The starting design was a 124-residue nanobody set against a eukaryotic ABM domain-containing protein. Every structure and binding outcome described here was computed, not measured.

Target: MVYTLTVHLYANEDPESIPRIKAKLIEASRVYKQDKETVDWIVMQDVHDPRAFTIVERFEQESSQKYHLENPYWKTFDPYVVPLLGKPMDLRRHEELDISKEVKVPA

Starting design: DVQLVESGGGLVQPGGSLRLSCAYSGSTYNIWSLDWYRQAPGKERELVAGIIYIFLIGADSTNYADSVKGRFTISRDSAKNTVYLQMNSLKPEDTAVYYCNAVRLGRGGAYDYWGQGTQVTVSS

The predicted pose of the binder on its target:
Amino acid sequence: MVYTLTVHLYANEDPESIPRIKAKLIEASRVYKQDKETVDWIVMQDVHDPRAFTIVERFEQESSQKYHLENPYWKTFDPYVVPLLGKPMDLRRHEELDISKEVKVPA
Amino acid sequence: DVQLVESGGGLVQPGGSLRLSCAYSGSTYNIWSLDWYRQAPGKERELVAGIIYIFLIGADSTNYADSVKGRFTISRDSAKNTVYLQMNSLKPEDTAVYYCNAVRLGRGGAYDYWGQGTQVTVSS
């Protein structure tokens, strides 16, 4: 079952933080989407608030995160991005719901 | 700023066990790592065990010096803001002052904080 993290980031008020976070997220996506058992690693910026960013990290299964941990890239990402944030990252964990079969929605 | 206070050191026989505690307080947001170091007389301070919080995964990763693997266990109780080092099968070469270290990610970079240390002596 695909295991998915959503991470919401919000830039601090320093005007240089937005372009720095954006550039680092683009780099991170290109690195991490190549990790073993990673379905995708998507980065997005809010269309109305340029300070708001979202990452969607999709893994083949929960245990696939071990390959993400083994990739040392986070050692450069965390110390670069975390100081540029105005509030803590909001990270949520999900099992993607299986839509391959029809279901009846309860009344 | 982070304040660190170690406790639990003492004198113990070879083969014995001790549990070290490090209480951390102050600006505890964005702590990247919590580590135990040790320094024996006449030697350089060395990493013993560490916990790194990986922000993109939201999980801790642990690591150990080769000399302590299988004997020492690092753990964290976030509710108590405390890091532990469980030391089993102690040897005379484990004798040292043990220090707790924290690295916090803040504006302007990474910042180190150190405790005062606690003495561990392994002797007959």

Residues are numbered sequentially along each chain, not by an antibody scheme. The binder's CDR2 made most of the contacts. Its Ile52 and Ile54 lay against target Trp74, Phe55 against target Asp78, Val82 and Met89, and Leu56 against target Tyr32, Trp41 and Phe77. Binder Ile57 met target His68 and Leu69, and both it and Gly58 formed backbone hydrogen bonds to target Arg93. From CDR1 and CDR3, Asn30, Trp32 and Leu105 covered the target's helical stretch from Trp74 to Val82, while Arg107 formed a salt bridge with target Glu13.

## Trial 1: L56I+L105Q

The interface of L56I+L105Q was predicted to be far worse than the starting one. Binder Leu56 had rested among target aromatics and Leu105 on target Asp78, Pro79 and Val82, but the variant could not be placed reliably. Either the altered branching at 56 or the polar amide at 105 may have disturbed nonpolar packing.

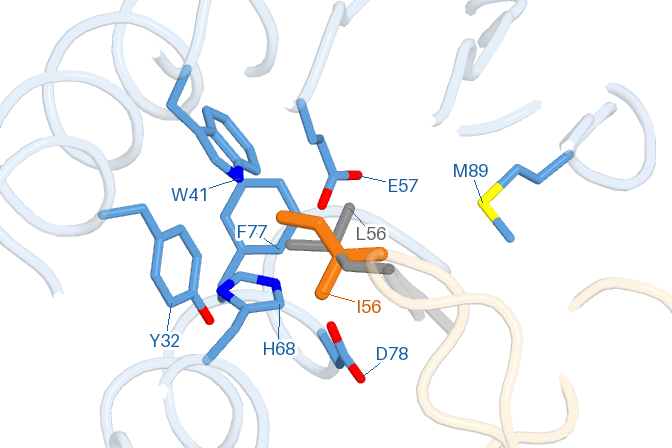
L56I near target Tyr32, Trp41 and Phe77, with the old side chain gray, the new one orange and target residues blue. These views use one predicted model apiece and draw its polar contacts as dashes; only those that persist from model to model count as bonds in the text.

## Trial 2: I52T+G58P

In the I52T+G58P variant, the binder's modelled hold was weaker. Binder Thr52 still met target Trp74, but Pro58 lay against target Leu91 without glycine's hydrogen bond to Arg93. Proline restricts the backbone and lacks an amide hydrogen, which may have suited this loop poorly.

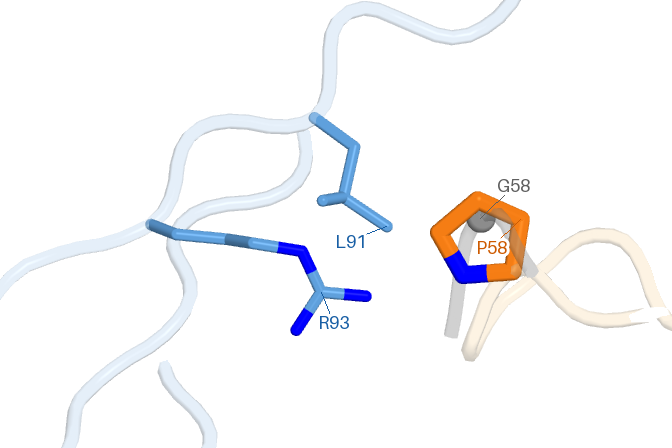
G58P beside target Leu91 and Arg93.

## Trial 3: I52T+G106A

Following I52T+G106A, predicted binding was enhanced, and both edits were carried forward. Binder Thr52 kept the contact with target Trp74, and Ala106, like glycine, only grazed target Pro83. Elsewhere, binder Ile57 reached target Phe59, and Arg107 formed a salt bridge with target Asp14. Neither edit could be credited alone, but the result pointed to proline as the liability in trial 2.

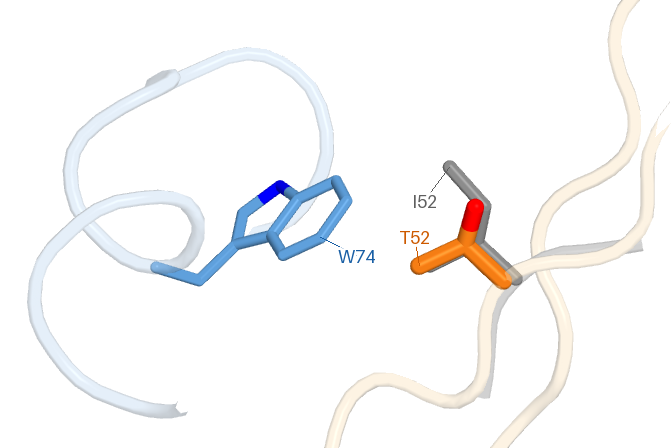
I52T beside target Trp74.

## Trial 4: L105F+G109S

Calculations indicated that L105F+G109S strongly disfavored complex formation. Binder Phe105 kept leucine's contacts with target Pro79, Val82 and Pro83 but lost Asp78, while Ser109 remained peripheral. Binder Trp32 lost target Trp74, Lys75 and Asp78, perhaps displaced by the larger ring. A new backbone hydrogen bond from binder Gly108 to target Pro83 did not compensate.

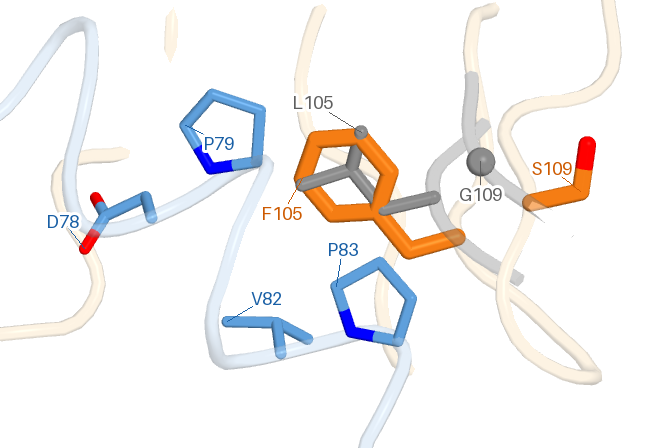
L105F and G109S with target Asp78, Pro79, Val82 and Pro83.

## Trial 5: F55N

With F55N, the binder was expected to grip far more loosely than the best design so far, and no dependable arrangement emerged. Binder Phe55 had covered target Asp78, Val82 and Met89. A small polar amide probably could not replace its ring on this largely nonpolar patch.

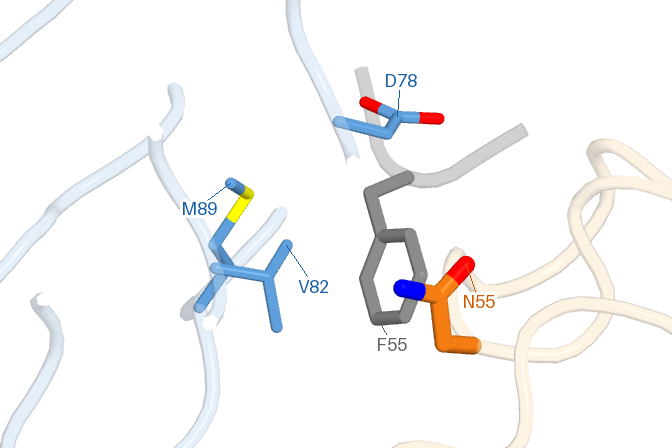
F55N, laid onto the earlier design's pose, with target Asp78, Val82 and Met89.

## Trial 6: F55L+I57Y

The predicted interface of F55L+I57Y was much poorer than that of the best design so far. Binder Leu55 kept the backbone hydrogen bond to target Asp78 but no longer packed against it. Binder Tyr57 retained target Gln65, Leu69 and Arg93 but lost Phe59 and His68. Both replacements seemed to fit less closely, and their effects could not be separated.

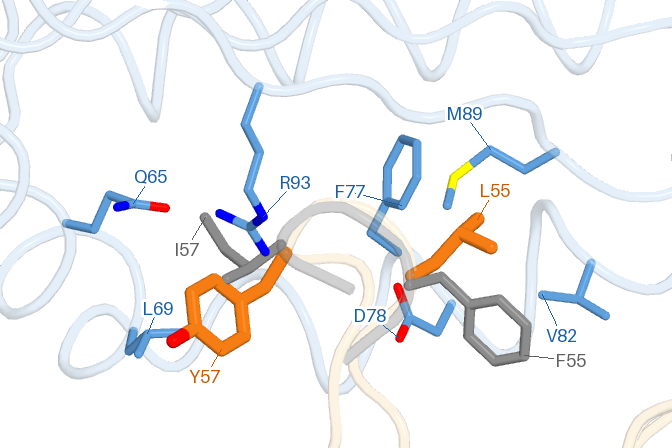
I57Y and F55L with target Gln65, Leu69, Asp78, Val82, Met89 and Arg93.

## Trial 7: N30E+G58K

In the N30E+G58K variant, the computed hold was much weaker. Binder Glu30 lost asparagine's contact with target Val82, and Lys58 lay on target Leu91, which glycine had only brushed. A positive charge near target Arg93 may have been unfavorable, as may a negative one beside a valine.

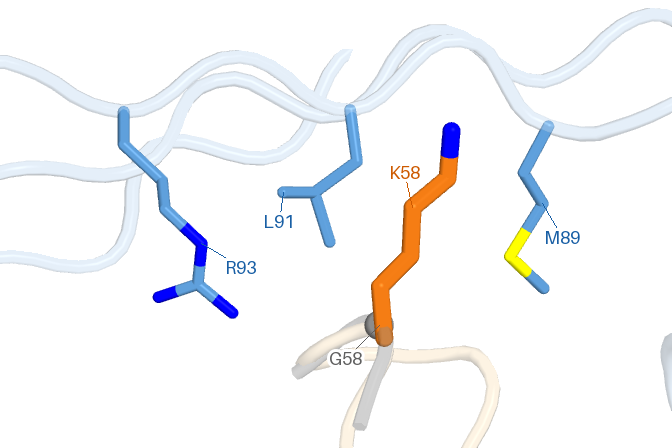
G58K with target Met89, Leu91 and Arg93.

## Trial 8: I54Y

Following I54Y, predicted binding was reduced. Binder Tyr54 kept target Trp74 and added Leu69, while binder Trp32 lost target Asp78. The ring may have crowded this spot despite making a new contact.

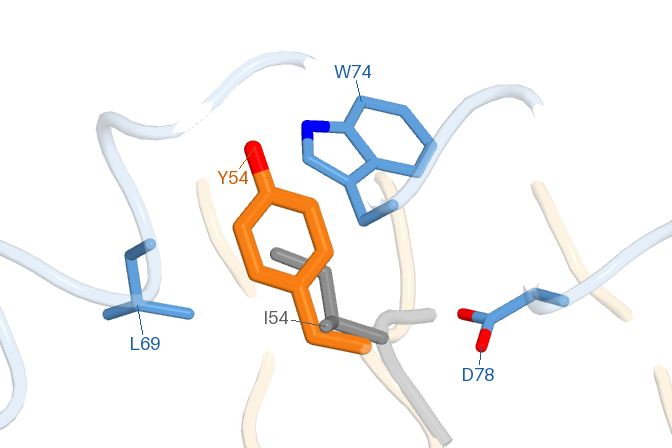
I54Y with target Leu69, Trp74 and Asp78.

## Trial 9: Y29A+I57S

Calculations indicated that Y29A+I57S was roughly neutral, and it was not kept. Binder Ala29 gave up tyrosine's contact with target Pro88. Binder Ser57 exchanged isoleucine's packing for hydrogen bonds to target Gln65 and His68, keeping the one to Arg93. These polar contacts may have offset the lost nonpolar surface.

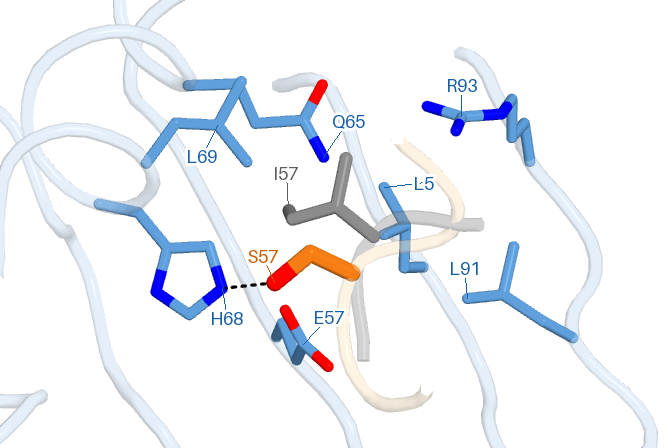
I57S with target Gln65, His68, Leu69 and Arg93.

## Trial 10: Y29H+L56W

With Y29H+L56W, the expected grip was far looser than that of the best design so far. Binder His29 lost target Pro88. Where Leu56 had met target Trp41, Phe77 and Met89, Trp56 left Trp41, extended to Val7, Leu9, Ile55 and Val81, and hydrogen bonded to Asp78. However, binder Trp32 and Leu105 lost target Asp78, and the Arg107 salt bridge broke. The indole may have been too large to enter without shifting the other loops.

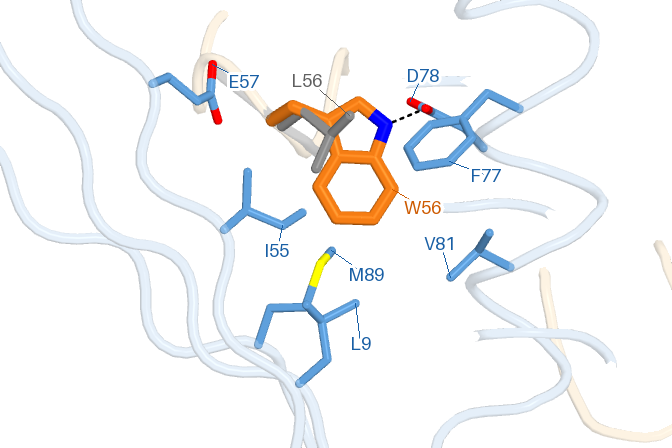
L56W among target Leu9, Ile55, Phe77, Asp78, Val81 and Met89.

## Trial 11: W32F+Y53R

The interface of W32F+Y53R was predicted to be far worse, and its geometry was uncertain. Binder Trp32 had spanned target Trp74, Lys75, Asp78 and Pro79, whereas Tyr53 had scarcely reached Asp78. The smaller ring or the new charge could have been responsible.

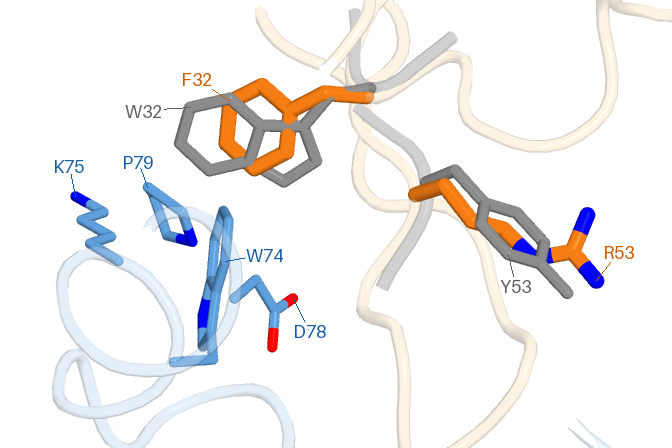
W32F and Y53R with target Trp74, Lys75, Asp78 and Pro79.

## Trial 12: L56F

In the L56F variant, the modelled hold was stronger, and the edit was carried forward. Binder Phe56 left target Trp41, kept Phe77 and Met89, and added Val7, Leu9, Ile55, Asp78 and Val81. Binder Gly58 regained its hydrogen bond to target Arg93, although Trp32 lost target Trp74, Lys75 and Asp78. The phenyl ring apparently filled the hydrophobic pocket between the target's sheet and helix, reaching the same residues as tryptophan with less bulk.

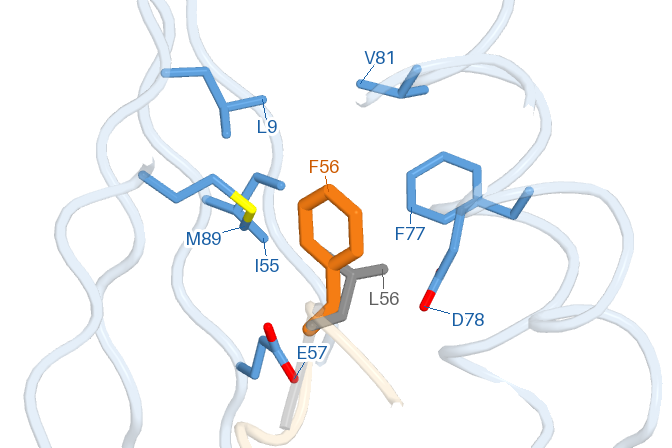
L56F among target Leu9, Ile55, Phe77, Asp78, Val81 and Met89.

## Trial 13: Y29W+I54V

Following Y29W+I54V, predicted binding was enhanced, and both edits were kept. Binder Trp29 extended tyrosine's contact with target Pro88 to Leu85 and Lys87, while Asn30 lost target Val82. Binder Val54 met target Leu69 and Trp74, as isoleucine by then did. Broader coverage of the target loop was a plausible cause, though neither edit was tested alone.

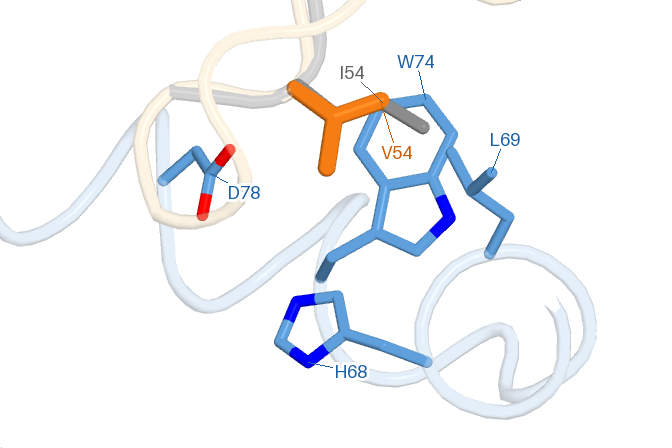
I54V with target His68, Leu69, Trp74 and Asp78.

## Trial 14: R107N

Calculations indicated that R107N was about neutral, and arginine was retained. The salt bridge to target Asp14 disappeared, while binder Asn107 and Gly108 formed backbone hydrogen bonds with target Pro83. The charge pair therefore seemed replaceable.

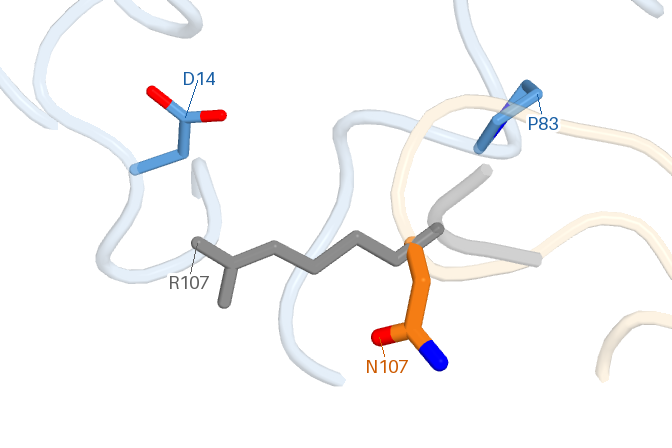
R107N with target Asp14 and Pro83.

## Trial 15: F56Y

With F56Y, the binder was expected to grip far more loosely than the best design so far. Binder Tyr56 lost target Val7, Leu9, Ile55, Val81 and Met89, lying instead toward Trp41, His68 and Trp74 and hydrogen bonding to target Tyr32. Burying a hydroxyl in the nonpolar pocket was probably costly enough to redirect the ring.

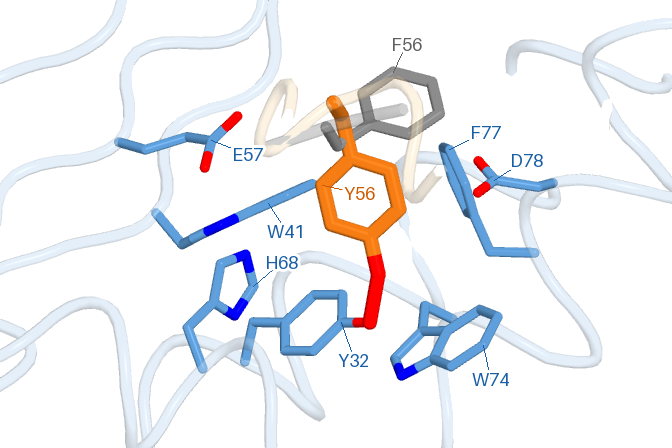
F56Y with target Tyr32, Trp41, His68, Trp74 and Phe77.

## Trial 16: W29I+F56I

The predicted interface of W29I+F56I was much poorer. Binder Ile29 lost target Leu85 and Lys87 and only skimmed Pro88. Binder Ile56 lay near target Tyr32, Trp41 and His68, no longer reaching Val7, Leu9, Ile55 or Val81. Both shorter side chains presumably left hydrophobic surface uncovered.

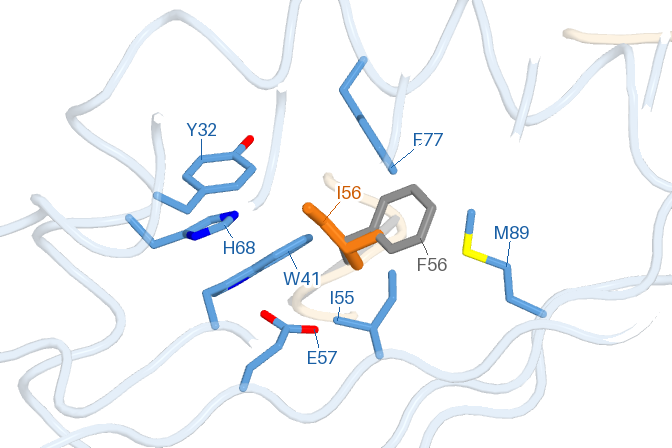
F56I with target Tyr32, Trp41, His68, Phe77 and Met89.

## Trial 17: I57Q

In the I57Q variant, the computed hold was far weaker. Binder Gln57 lost target Phe59, Gln65 and His68 and the hydrogen bond to Arg93, keeping only a glancing contact with Leu91. Since serine had been tolerated in trial 9, glutamine's length seemed a likelier cause than polarity alone.

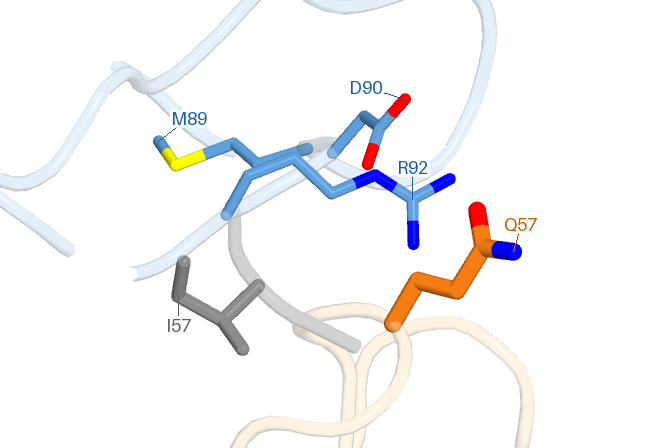
I57Q, with the old binder laid onto the new pose, near target Met89, Asp90 and Arg92.

## Trial 18: Y53E+L105K

Following Y53E+L105K, predicted binding was sharply reduced. Binder Glu53, like tyrosine, hardly reached target Trp74 and Asp78, while Lys105 lost leucine's packing on target Pro79, Val82 and Pro83. Lysine probably suited that nonpolar patch poorly, and glutamate may have been repelled by Asp78.

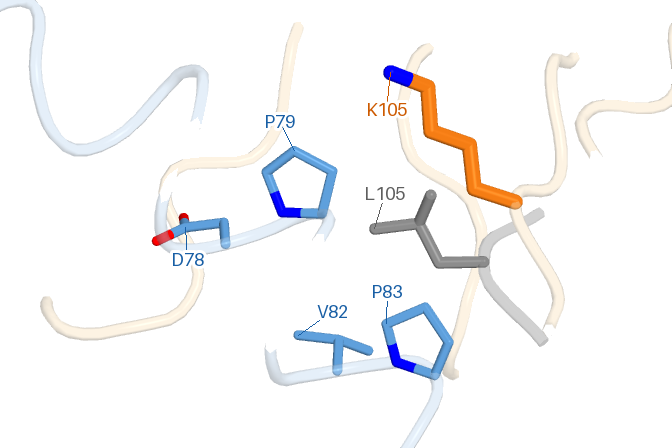
L105K with target Asp78, Pro79, Val82 and Pro83.

## Trial 19: Y53F

Calculations indicated that Y53F was essentially neutral, and it was not kept. Binder Phe53 stayed at the fringe of target Trp74 and Asp78, suggesting that the tyrosine hydroxyl had contributed little.

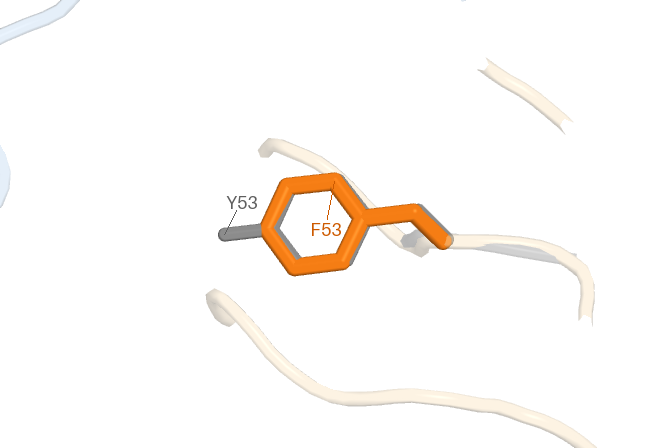
Y53F, with no target residue close enough to be drawn.

## The final design and the target's preferences

The best design came from trial 13 and carried Y29W+I52T+I54V+L56F+G106A. It was predicted to bind far better than the starting design, with a confidently modelled interface.

Final design: DVQLVESGGGLVQPGGSLRLSCAYSGSTWNIWSLDWYRQAPGKERELVAGITYVFFIGADSTNYADSVKGRFTISRDSAKNTVYLQMNSLKPEDTAVYYCNAVRLARGGAYDYWGQGTQVTVSS

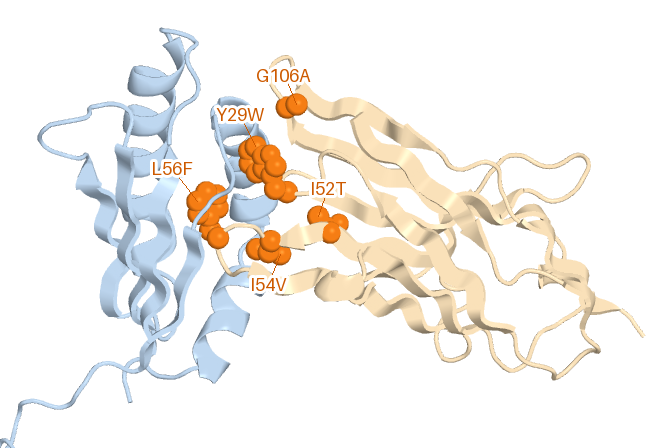
The final complex, with the target pale blue, the binder pale orange and the side chains that differ from the start as orange spheres.

The predictions favored an interface centered on CDR2. Binder position 56 was best served by phenylalanine, in the pocket lined by target Val7, Leu9, Ile55, Phe77, Val81 and Met89. Next to it, binder Phe55 covered target Val82 and Met89, and a compact residue at 57, followed by glycine, allowed backbone hydrogen bonds to target Arg93. Small side chains at binder positions 52 and 54 sufficed against target Trp74.

Around this core, the favored designs placed binder Trp29 on the target's Leu85 to Pro88 loop, Trp32 on target Pro79, and Leu105 on target Pro79, Val82 and Pro83. Binder position 53 accepted either tyrosine or phenylalanine, and the salt bridge from 107 appeared optional.

Single edits argued against tyrosine at binder position 54 or 56, asparagine at 55 and glutamine at 57. Paired edits argued less directly against tryptophan or isoleucine at 56, replacing Gly58 or Leu105, and adding charge at 30 or 53. Overall, the predictions favored closely fitted nonpolar side chains over added bulk or charge.